The target was cytochrome C.

Target sequence: MRRIILGCVMLASMTWAKNVPAANDALYQKECASCHFGYQPALLNASGWQKVMGNLQDHFGTDASLSQKEHDAILTYVTQNAGNSKLTQGNTTMRISQSPYFIKEHRRIPERLIDQPEVKSLSQCAACHTKAEQGDYSERTIVIPNYGRWE

Starting binder sequence: MPEELSKDEVRAFIRYLYENGYIDMGGEYGKYPYSKLPPEARALLEEYARRSKALRQILERLRRAQ

A model of the two together, with the target as the first chain:
Amino acid sequence: MRRIILGCVMLASMTWAKNVPAANDALYQKECASCHFGYQPALLNASGWQKVMGNLQDHFGTDASLSQKEHDAILTYVTQNAGNSKLTQGNTTMRISQSPYFIKEHRRIPERLIDQPEVKSLSQCAACHTKAEQGDYSERTIVIPNYGRWE
Amino acid sequence: MPEELSKDEVRAFIRYLYENGYIDMGGEYGKYPYSKLPPEARALLEEYARRSKALRQILERLRRAQ
């Protein structure tokens, strides 16, 4: 009898739920990432993006109005690439940070690590997520300033 | 007629405010109340708010958030 029992190959699934496509549209990068981190469209659902794009004259307290042509192009881009995963589930707002998943994943970070000059707030994704600009939010890429890797 | 800031000048100054933590683009305004901003940053913001609607709106919100 010559049956070789091959070990079970475990699927390392998982980290795909935390990674999102990069925000590679040139107009989006120019107009939406010039003042702050250019949040990838998949971090907010389509309804949230429609609220953001419909309120640009008061974009979180700032006038970020665009020409109609720029507005329509960016609206199409962000809604076609909007999130439809647990990253956005239950979020009825236009704020990425108000999703239940975002809150759950960040609630255990000690406030002193967030308050440091190198981070300032959770809106600065790239301060800890070292590949945030590529849409990689996996835990293995996290390095918290003046602390190290996060478990 | 006041000299309006260019779009690029406004964006550069907003990025300066964001990078220094004086404003928070992902949630609430920054952890610095307006009175705790460095005097130089406050003076620039007040000058630029006369030359930009966007920066005037930021100034008004920072003052109100105190």

The structures and binding effects described here, however plausible, were all computed rather than measured.

## Trial 1: position 18

The substitution was Y to W at position 18, in the binder's first helix. The starting design had no reliably modelled position on the target, so Y18 had no identifiable partners. Following the change, the binder was predicted to bind more strongly, and the variant became the parent sequence. W18 rested against target H36 and F37 and met target Q124 through both packing and a backbone hydrogen bond. The larger indole probably covered this aromatic patch well enough to anchor the binder.

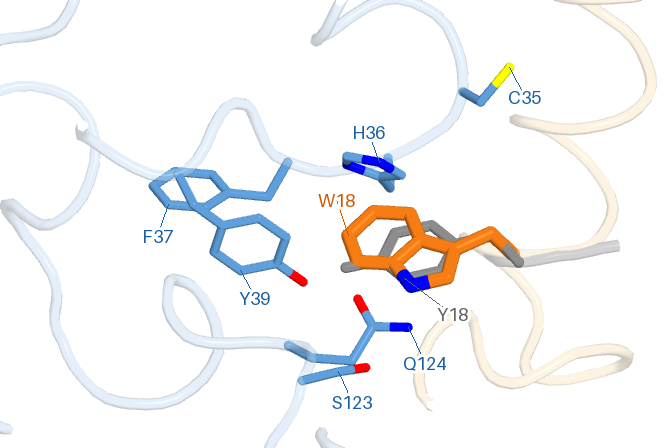
Y to W at position 18 near target H36, F37 and Q124, with the old side chain gray, the new one orange and target residues blue. Each close-up shows one of several predicted models, with close polar atoms joined by dashes; the text goes by what most predictions agree on, which may be fewer bonds.

## Trial 2: positions 7, 19 and 29

This trial combined K to G at position 7, E to K at position 19 and Y to H at position 29. In the first helix, K7 had formed salt bridges with target E31 and E70, and E19 had grazed target K120 and Q124; loop residue Y29 had brushed target F60. Predicted binding dropped, and the complex became uncertain. Lost salt bridges or a new positive charge near target K120 could each have contributed.

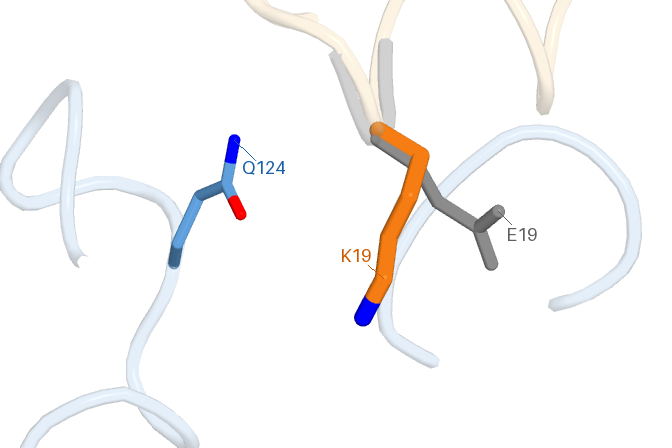
E to K at position 19, beside target Q124.

## Trial 3: position 11

The substitution was R to H at position 11, in the first helix. R11 had lain against target E31, S34 and C35, forming a salt bridge with E31. Between parent and variant, neither was clearly the better predicted binder, and the parent was kept. H11 lost the salt bridge but stayed against S34 and C35 and hydrogen-bonded to S34, which may have compensated.

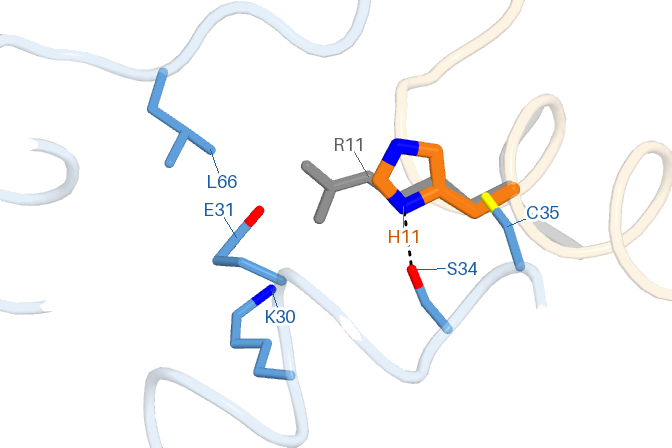
R to H at position 11, near target E31, S34 and C35.

## Trial 4: positions 18, 25 and 42

The substitutions were W to F at position 18, M to A at position 25 and R to K at position 42. W18 had engaged target H36, F37 and Q124, and loop residue M25 had leaned on H36; R42, in the second helix, had no lasting partner. With these changes, predicted binding suffered, and no dependable arrangement emerged. The smaller ring at 18 was a plausible cause, given the first trial, but was not tested alone.

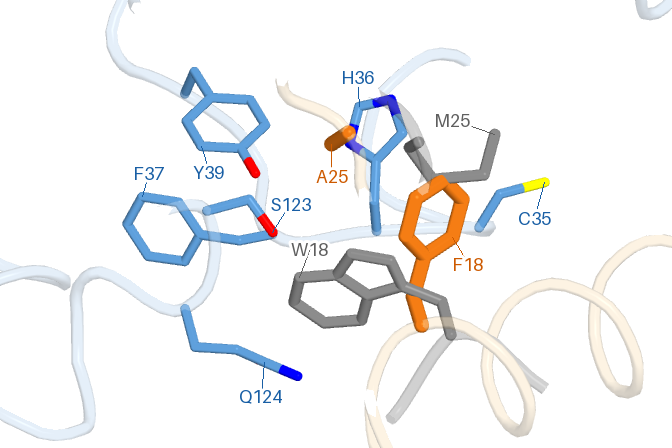
W to F at position 18 and M to A at position 25, near target H36, F37, Y39 and Q124.

## Trial 5: position 11

R to Q at position 11 replaced the arginine that had paired with target E31 and touched S34 and C35. The predicted effect on binding was neutral, and the parent stayed. Like histidine, Q11 kept the packing and hydrogen-bonded to S34, while the backbone of binder G27 gained a hydrogen bond to target R95. A suitable polar side chain could apparently stand in for the charge.

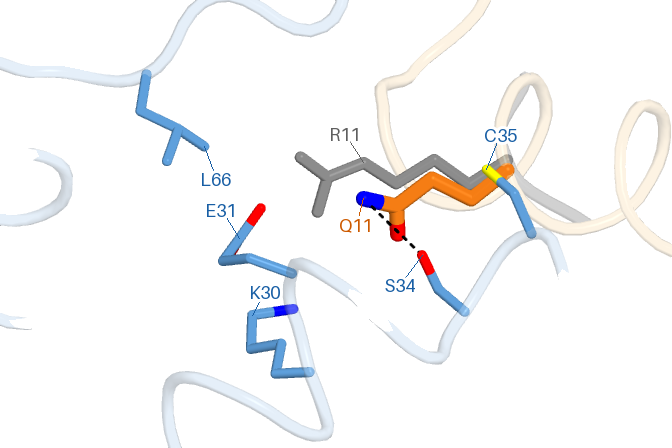
Q in place of R at position 11, with target E31, S34 and C35.

## Trial 6: positions 19 and 24

This trial paired E to K at position 19 with D to H at position 24. E19 had lightly touched target K120 and Q124, and D24, in the loop after the first helix, had hydrogen-bonded to target S123. Owing to the pair, the predicted interaction was undermined, and the binder's placement became unclear. Both substitutions removed negative charge near target K120, a possible explanation, though their effects could not be separated.

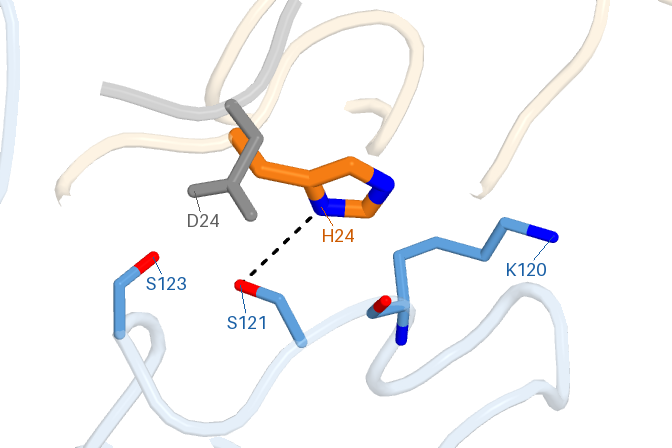
D to H at position 24, near target K120, S121 and S123.

## Trial 7: positions 11, 24 and 31

The substitutions were R to E at position 11, D to W at position 24 and K to E at position 31. On the target, R11 had paired with E31, D24 had hydrogen-bonded to S123, and the binder's loop residue K31 had bonded to the backbone of K120. Following these changes, the binder was expected to bind more weakly, and its contacts could not be assigned. Repulsion between binder E11 and target E31 was one likely burden, alongside the disturbance of the loop's hydrogen bonds.

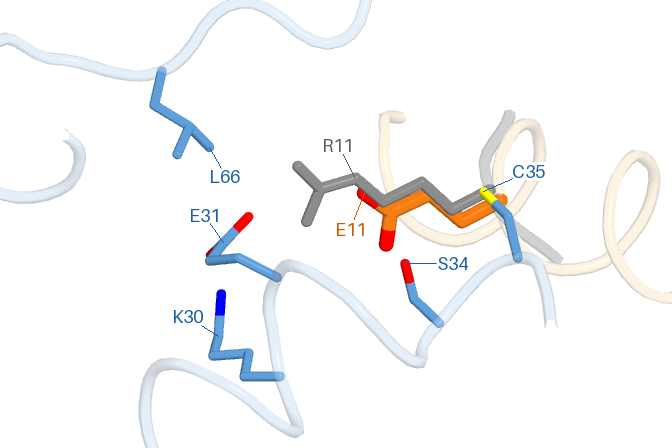
R to E at position 11, near target K30, E31, S34 and C35.

## Trial 8: position 57

The substitution was Q to K at position 57, in the third helix, where the glutamine had only skimmed target G61, T62 and D63. Modelled binding held steady, and the substitution was not adopted. K57 hydrogen-bonded to the backbone of the target's own Q57 but formed no salt bridge with the nearby acids. Exchanging light contacts for this bond seemingly gained little.

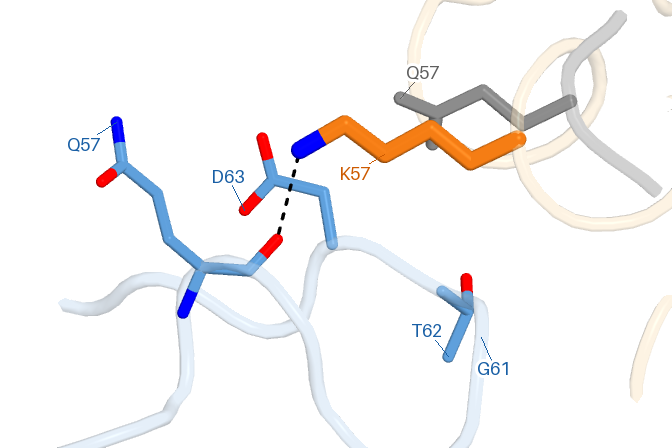
Q to K at binder position 57, beside target Q57, G61, T62 and D63.

## Trial 9: positions 21, 24 and 58

This trial combined G to F at position 21, D to T at position 24 and I to D at position 58. Loop residue G21 had grazed target K120, D24 had bonded to target S123, and I58, in the third helix, had brushed target T62. Of the two sequences, the parent was by far the better predicted binder. The variant found no convincing fit. Replacing glycine may have strained the loop, and D58 of the binder brought negative charge toward an acidic target loop, but neither cause was isolated.

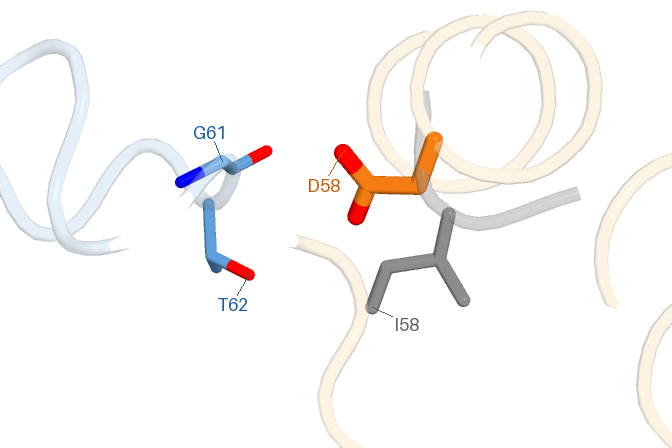
I to D at position 58, beside target G61 and T62.

## Trial 10: positions 7 and 18

The substitutions were K to T at position 7 and W to Y at position 18. K7 had paired with target E31 and E70, and W18 had covered target H36, F37 and Q124. Here predicted binding suffered, and the complex was again poorly defined. Restoring tyrosine reversed the first trial's gain, which probably sufficed; the cost of T7 remained unknown.

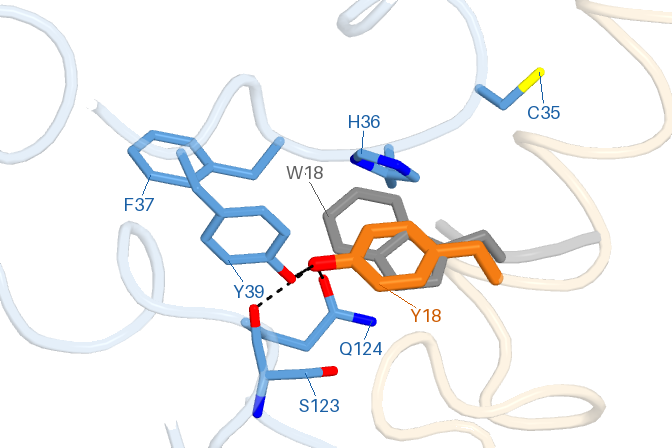
W to Y at position 18, near target H36, F37 and Q124.

## Trial 11: positions 11, 18 and 19

The first helix received R to N at position 11, W to T at position 18 and E to S at position 19. On the target, R11 had engaged E31, S34 and C35, W18 had met H36, F37 and Q124, and E19 had skimmed K120 and Q124. The computed effect on binding was negative, with no trustworthy placement. All the new side chains were shorter, and threonine in particular seemed unlikely to replace the indole's broad surface.

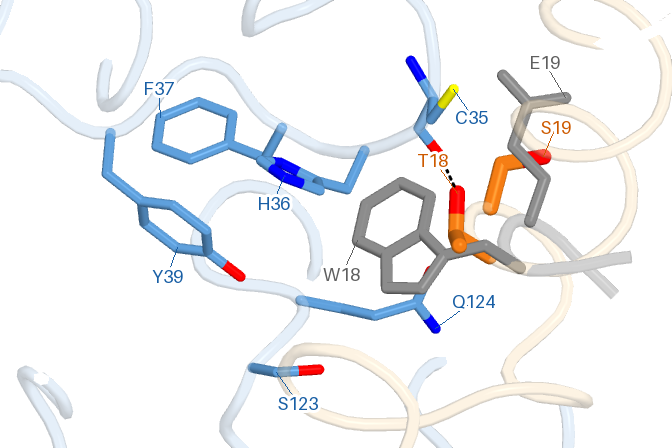
W to T at position 18 and E to S at position 19, near target H36, F37 and Q124.

## Trial 12: position 26

The substitution was G to Q at position 26, a loop residue whose backbone had hydrogen-bonded to target R95. The predicted interaction was essentially undisturbed, and the parent was retained. Q26 preserved that bond and added one to the backbone of target I96, while binder K53 came against target D63. The contacts did not explain why these additions brought no benefit.

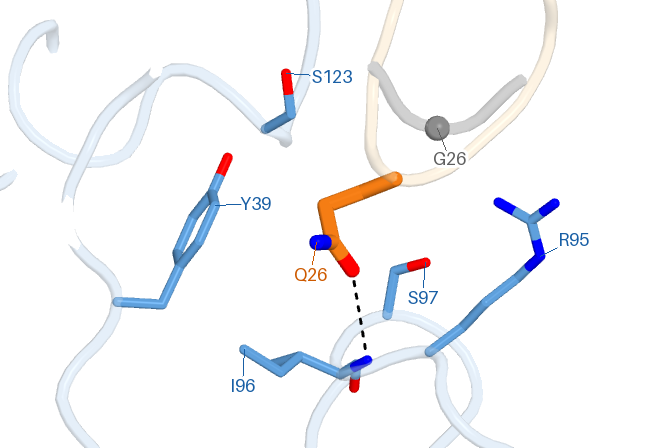
G to Q at position 26, near target R95, I96 and S97.

## Trial 13: positions 25 and 53

This trial paired M to A at position 25 with K to R at position 53. M25 had rested on target H36, and K53, in the third helix, had lacked a consistent partner. Following the pair, the binder was predicted to bind more strongly, and both substitutions entered the parent sequence. A25 touched target Y39 as well as H36, and R53 formed a salt bridge with target D63. Alanine may have let the loop sit closer, and arginine's longer reach may have secured the acid; either could have produced the gain.

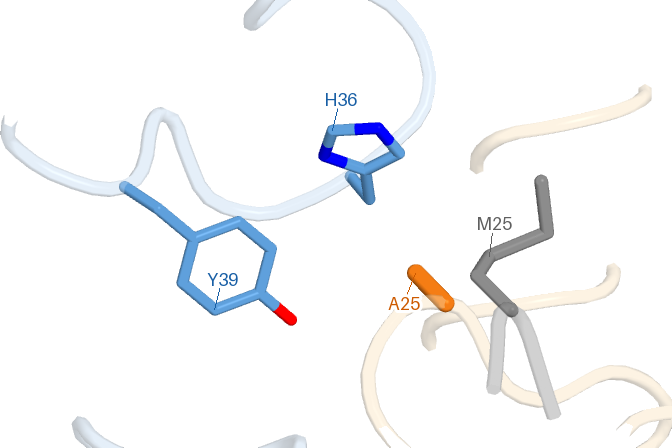
M to A at position 25, beside target H36 and Y39.

## Trial 14: positions 11 and 61

The substitutions were R to L at position 11 and R to M at position 61. Besides its contacts with target E31, S34 and C35, R11 had hydrogen-bonded to the backbone of target K30; R61, in the third helix, had lain against target G61. Modelled binding dropped sharply, leaving no well-defined complex. Unlike histidine or glutamine, leucine offered no polar group to replace the salt bridge. Losing positive charge near the target's acidic loop at position 61 may also have mattered.

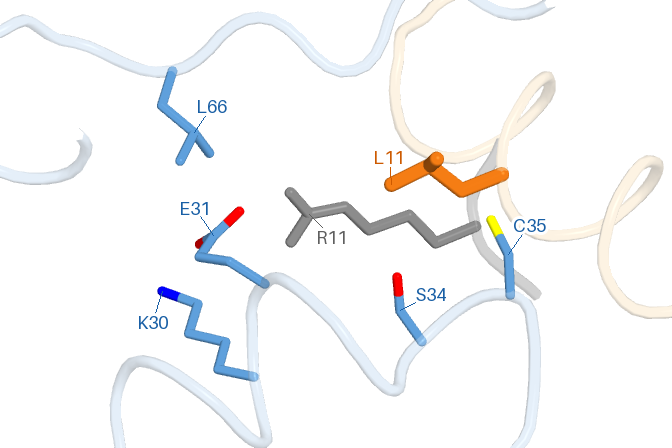
R to L at position 11, near target K30, E31, S34 and C35.

## Trial 15: position 15

The substitution was R to Y at position 15, in the first helix. R15 had hydrogen-bonded to the backbone of target A33 and H36 and rested on S34 and C35. Of the two sequences, the parent was the better predicted binder. Y15 lay against S34, C35 and H36 but made neither hydrogen bond. This loop's backbone carbonyls apparently suited arginine's flexible hydrogen-bond donor better than an aromatic ring.

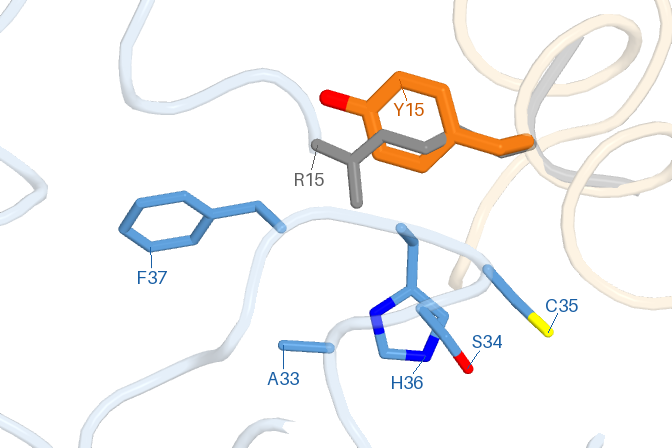
R to Y at position 15, along target A33, S34, C35 and H36.

## Trial 16: position 57

Q to M at position 57 replaced a glutamine that, in the current parent, had hydrogen-bonded to the backbone of target D63. With this substitution, predicted binding improved, and M57 was carried forward. It spread across target D58, G61, T62 and D63. Binder R53 also gained a hydrogen bond to the backbone of target Q57, and the backbone of binder A54 gained one to target T62. A flexible nonpolar chain probably seated the helix more snugly than glutamine or lysine had.

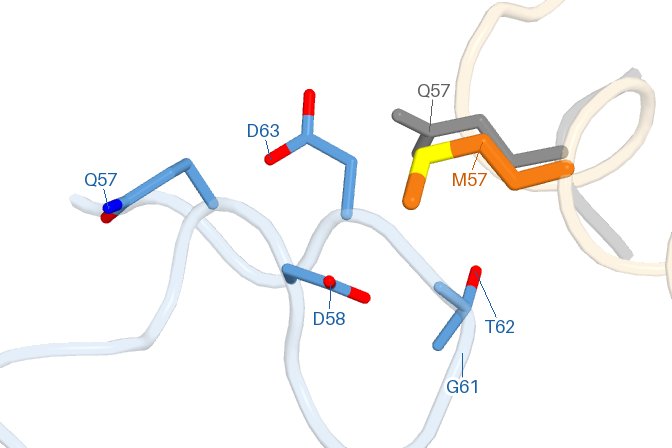
Q to M at binder position 57, against target D58, G61, T62 and D63.

## Trial 17: positions 7, 11 and 32

The substitutions were K to N at position 7, R to K at position 11 and Y to E at position 32. K7 had paired with target E31 and E70, R11 had engaged target E31, S34 and C35, and loop residue Y32 had grazed target K120. The predicted effect on binding was negative. K11 kept the salt bridge and the packing on S34 and C35, and bonded to the backbone of target K30. N7, however, only brushed E31, and E32 had no regular partner. The lost salt bridges at position 7 were the likeliest cause, though not an isolated one.

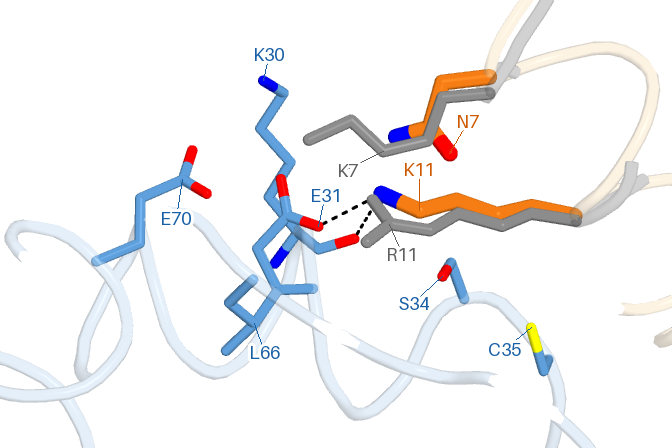
R to K at position 11 and K to N at position 7, near target K30, E31, S34 and E70.

## Trial 18: positions 24, 32 and 34

The binder's loop received D to M at position 24, Y to V at position 32 and Y to W at position 34. D24 had hydrogen-bonded to target S121 and S123, Y32 had skimmed target K120, and Y34 had no persistent contact. Owing to these changes, the predicted interaction was reinforced, and all three were kept.

M24 lay against target K120, S121 and Q124, and V32 against K120, while W34 still had no steady partner. Binder E28 gained a hydrogen bond to S121, and W18 now bonded to Q124 through its side chain instead of its backbone. Binder R15 lost its contact with target S34 and its bond to the H36 backbone. Nonpolar packing around the hydrocarbon stem of K120 may have outweighed the losses, although no single substitution could be credited.

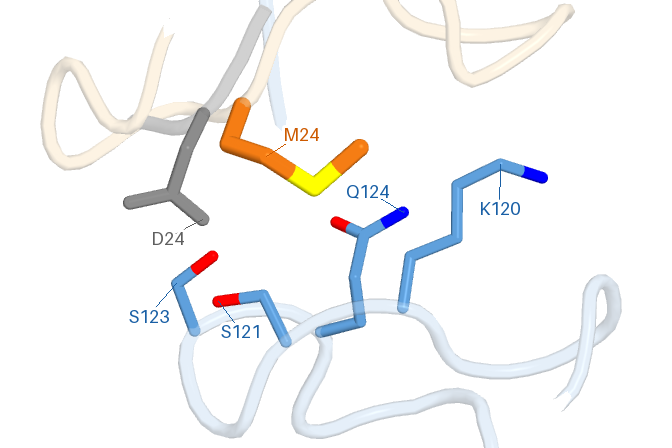
D to M at position 24, near target K120, S121, S123 and Q124.

## Trial 19: positions 11 and 57

This trial paired R to L at position 11 with M to Q at position 57. R11 had engaged target K30, E31, S34 and C35, and M57 had covered target D58, G61, T62 and D63. Following the pair, the binder was predicted to bind far more weakly, and it could no longer be placed reliably. Glutamine at 57 undid an earlier gain but had previously supported a defined complex, so suspicion again fell on leucine at the polar site around target E31.

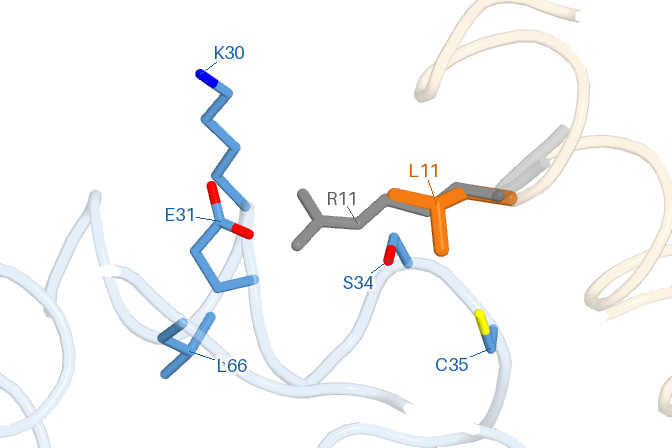
L in place of R at position 11, with target K30, E31, S34 and C35.

## What the predictions favored

The best design came from trial 18. It carried W18, M24, A25, V32, W34, R53 and M57, and was predicted to bind far better than the starting sequence, with a confidently modelled interface.

Final binder sequence: MPEELSKDEVRAFIRYLWENGYIMAGGEYGKVPWSKLPPEARALLEEYARRSRALRMILERLRRAQ

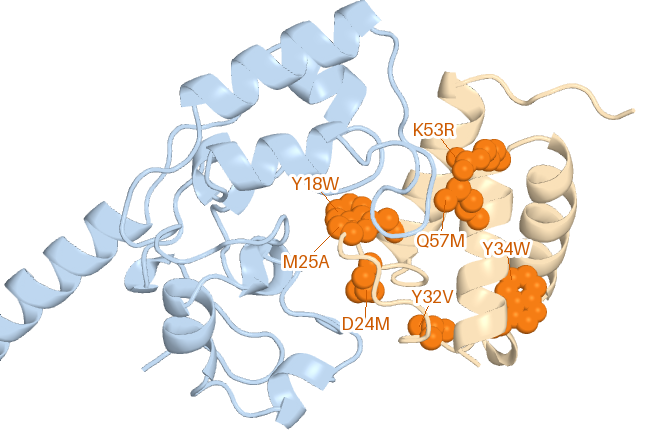
The whole final complex, with the target pale blue, the binder pale orange and side chains that differ from the start as orange spheres.

On the binder's first helix, the predictions favored tryptophan at 18 against target H36, F37 and Q124, and arginine at 15 for bonding to the target backbone at A33, with I14 resting on target C35. Lysine at 7 and arginine at 11 complemented the acidic site formed by target E31 and E70. Histidine or glutamine served about as well at 11 when tested in an earlier parent.

In the binder's loop, the favored combination placed nonpolar M24 and V32 against target K120 and small A25 against target H36 and Y39. Hydrogen bonds from G26, E28, Y29 and K31 reached target R95, S121, F60 and K120, respectively. On the third helix, the predictions favored methionine at 57 across the target loop from D58 to D63, flanked by R53 and R61, which paired with target D63 and D58. Binder A54 and I58 met target T62.

The clearest choices to avoid, by these predictions, were tyrosine at 15 or 18 and a return to glutamine at 57. Other smaller residues at 18, loss of lysine at 7, leucine or glutamate at 11, lysine at 19 and aspartate at 58 also accompanied weaker predicted binding, but only in combinations, so those cautions were less certain.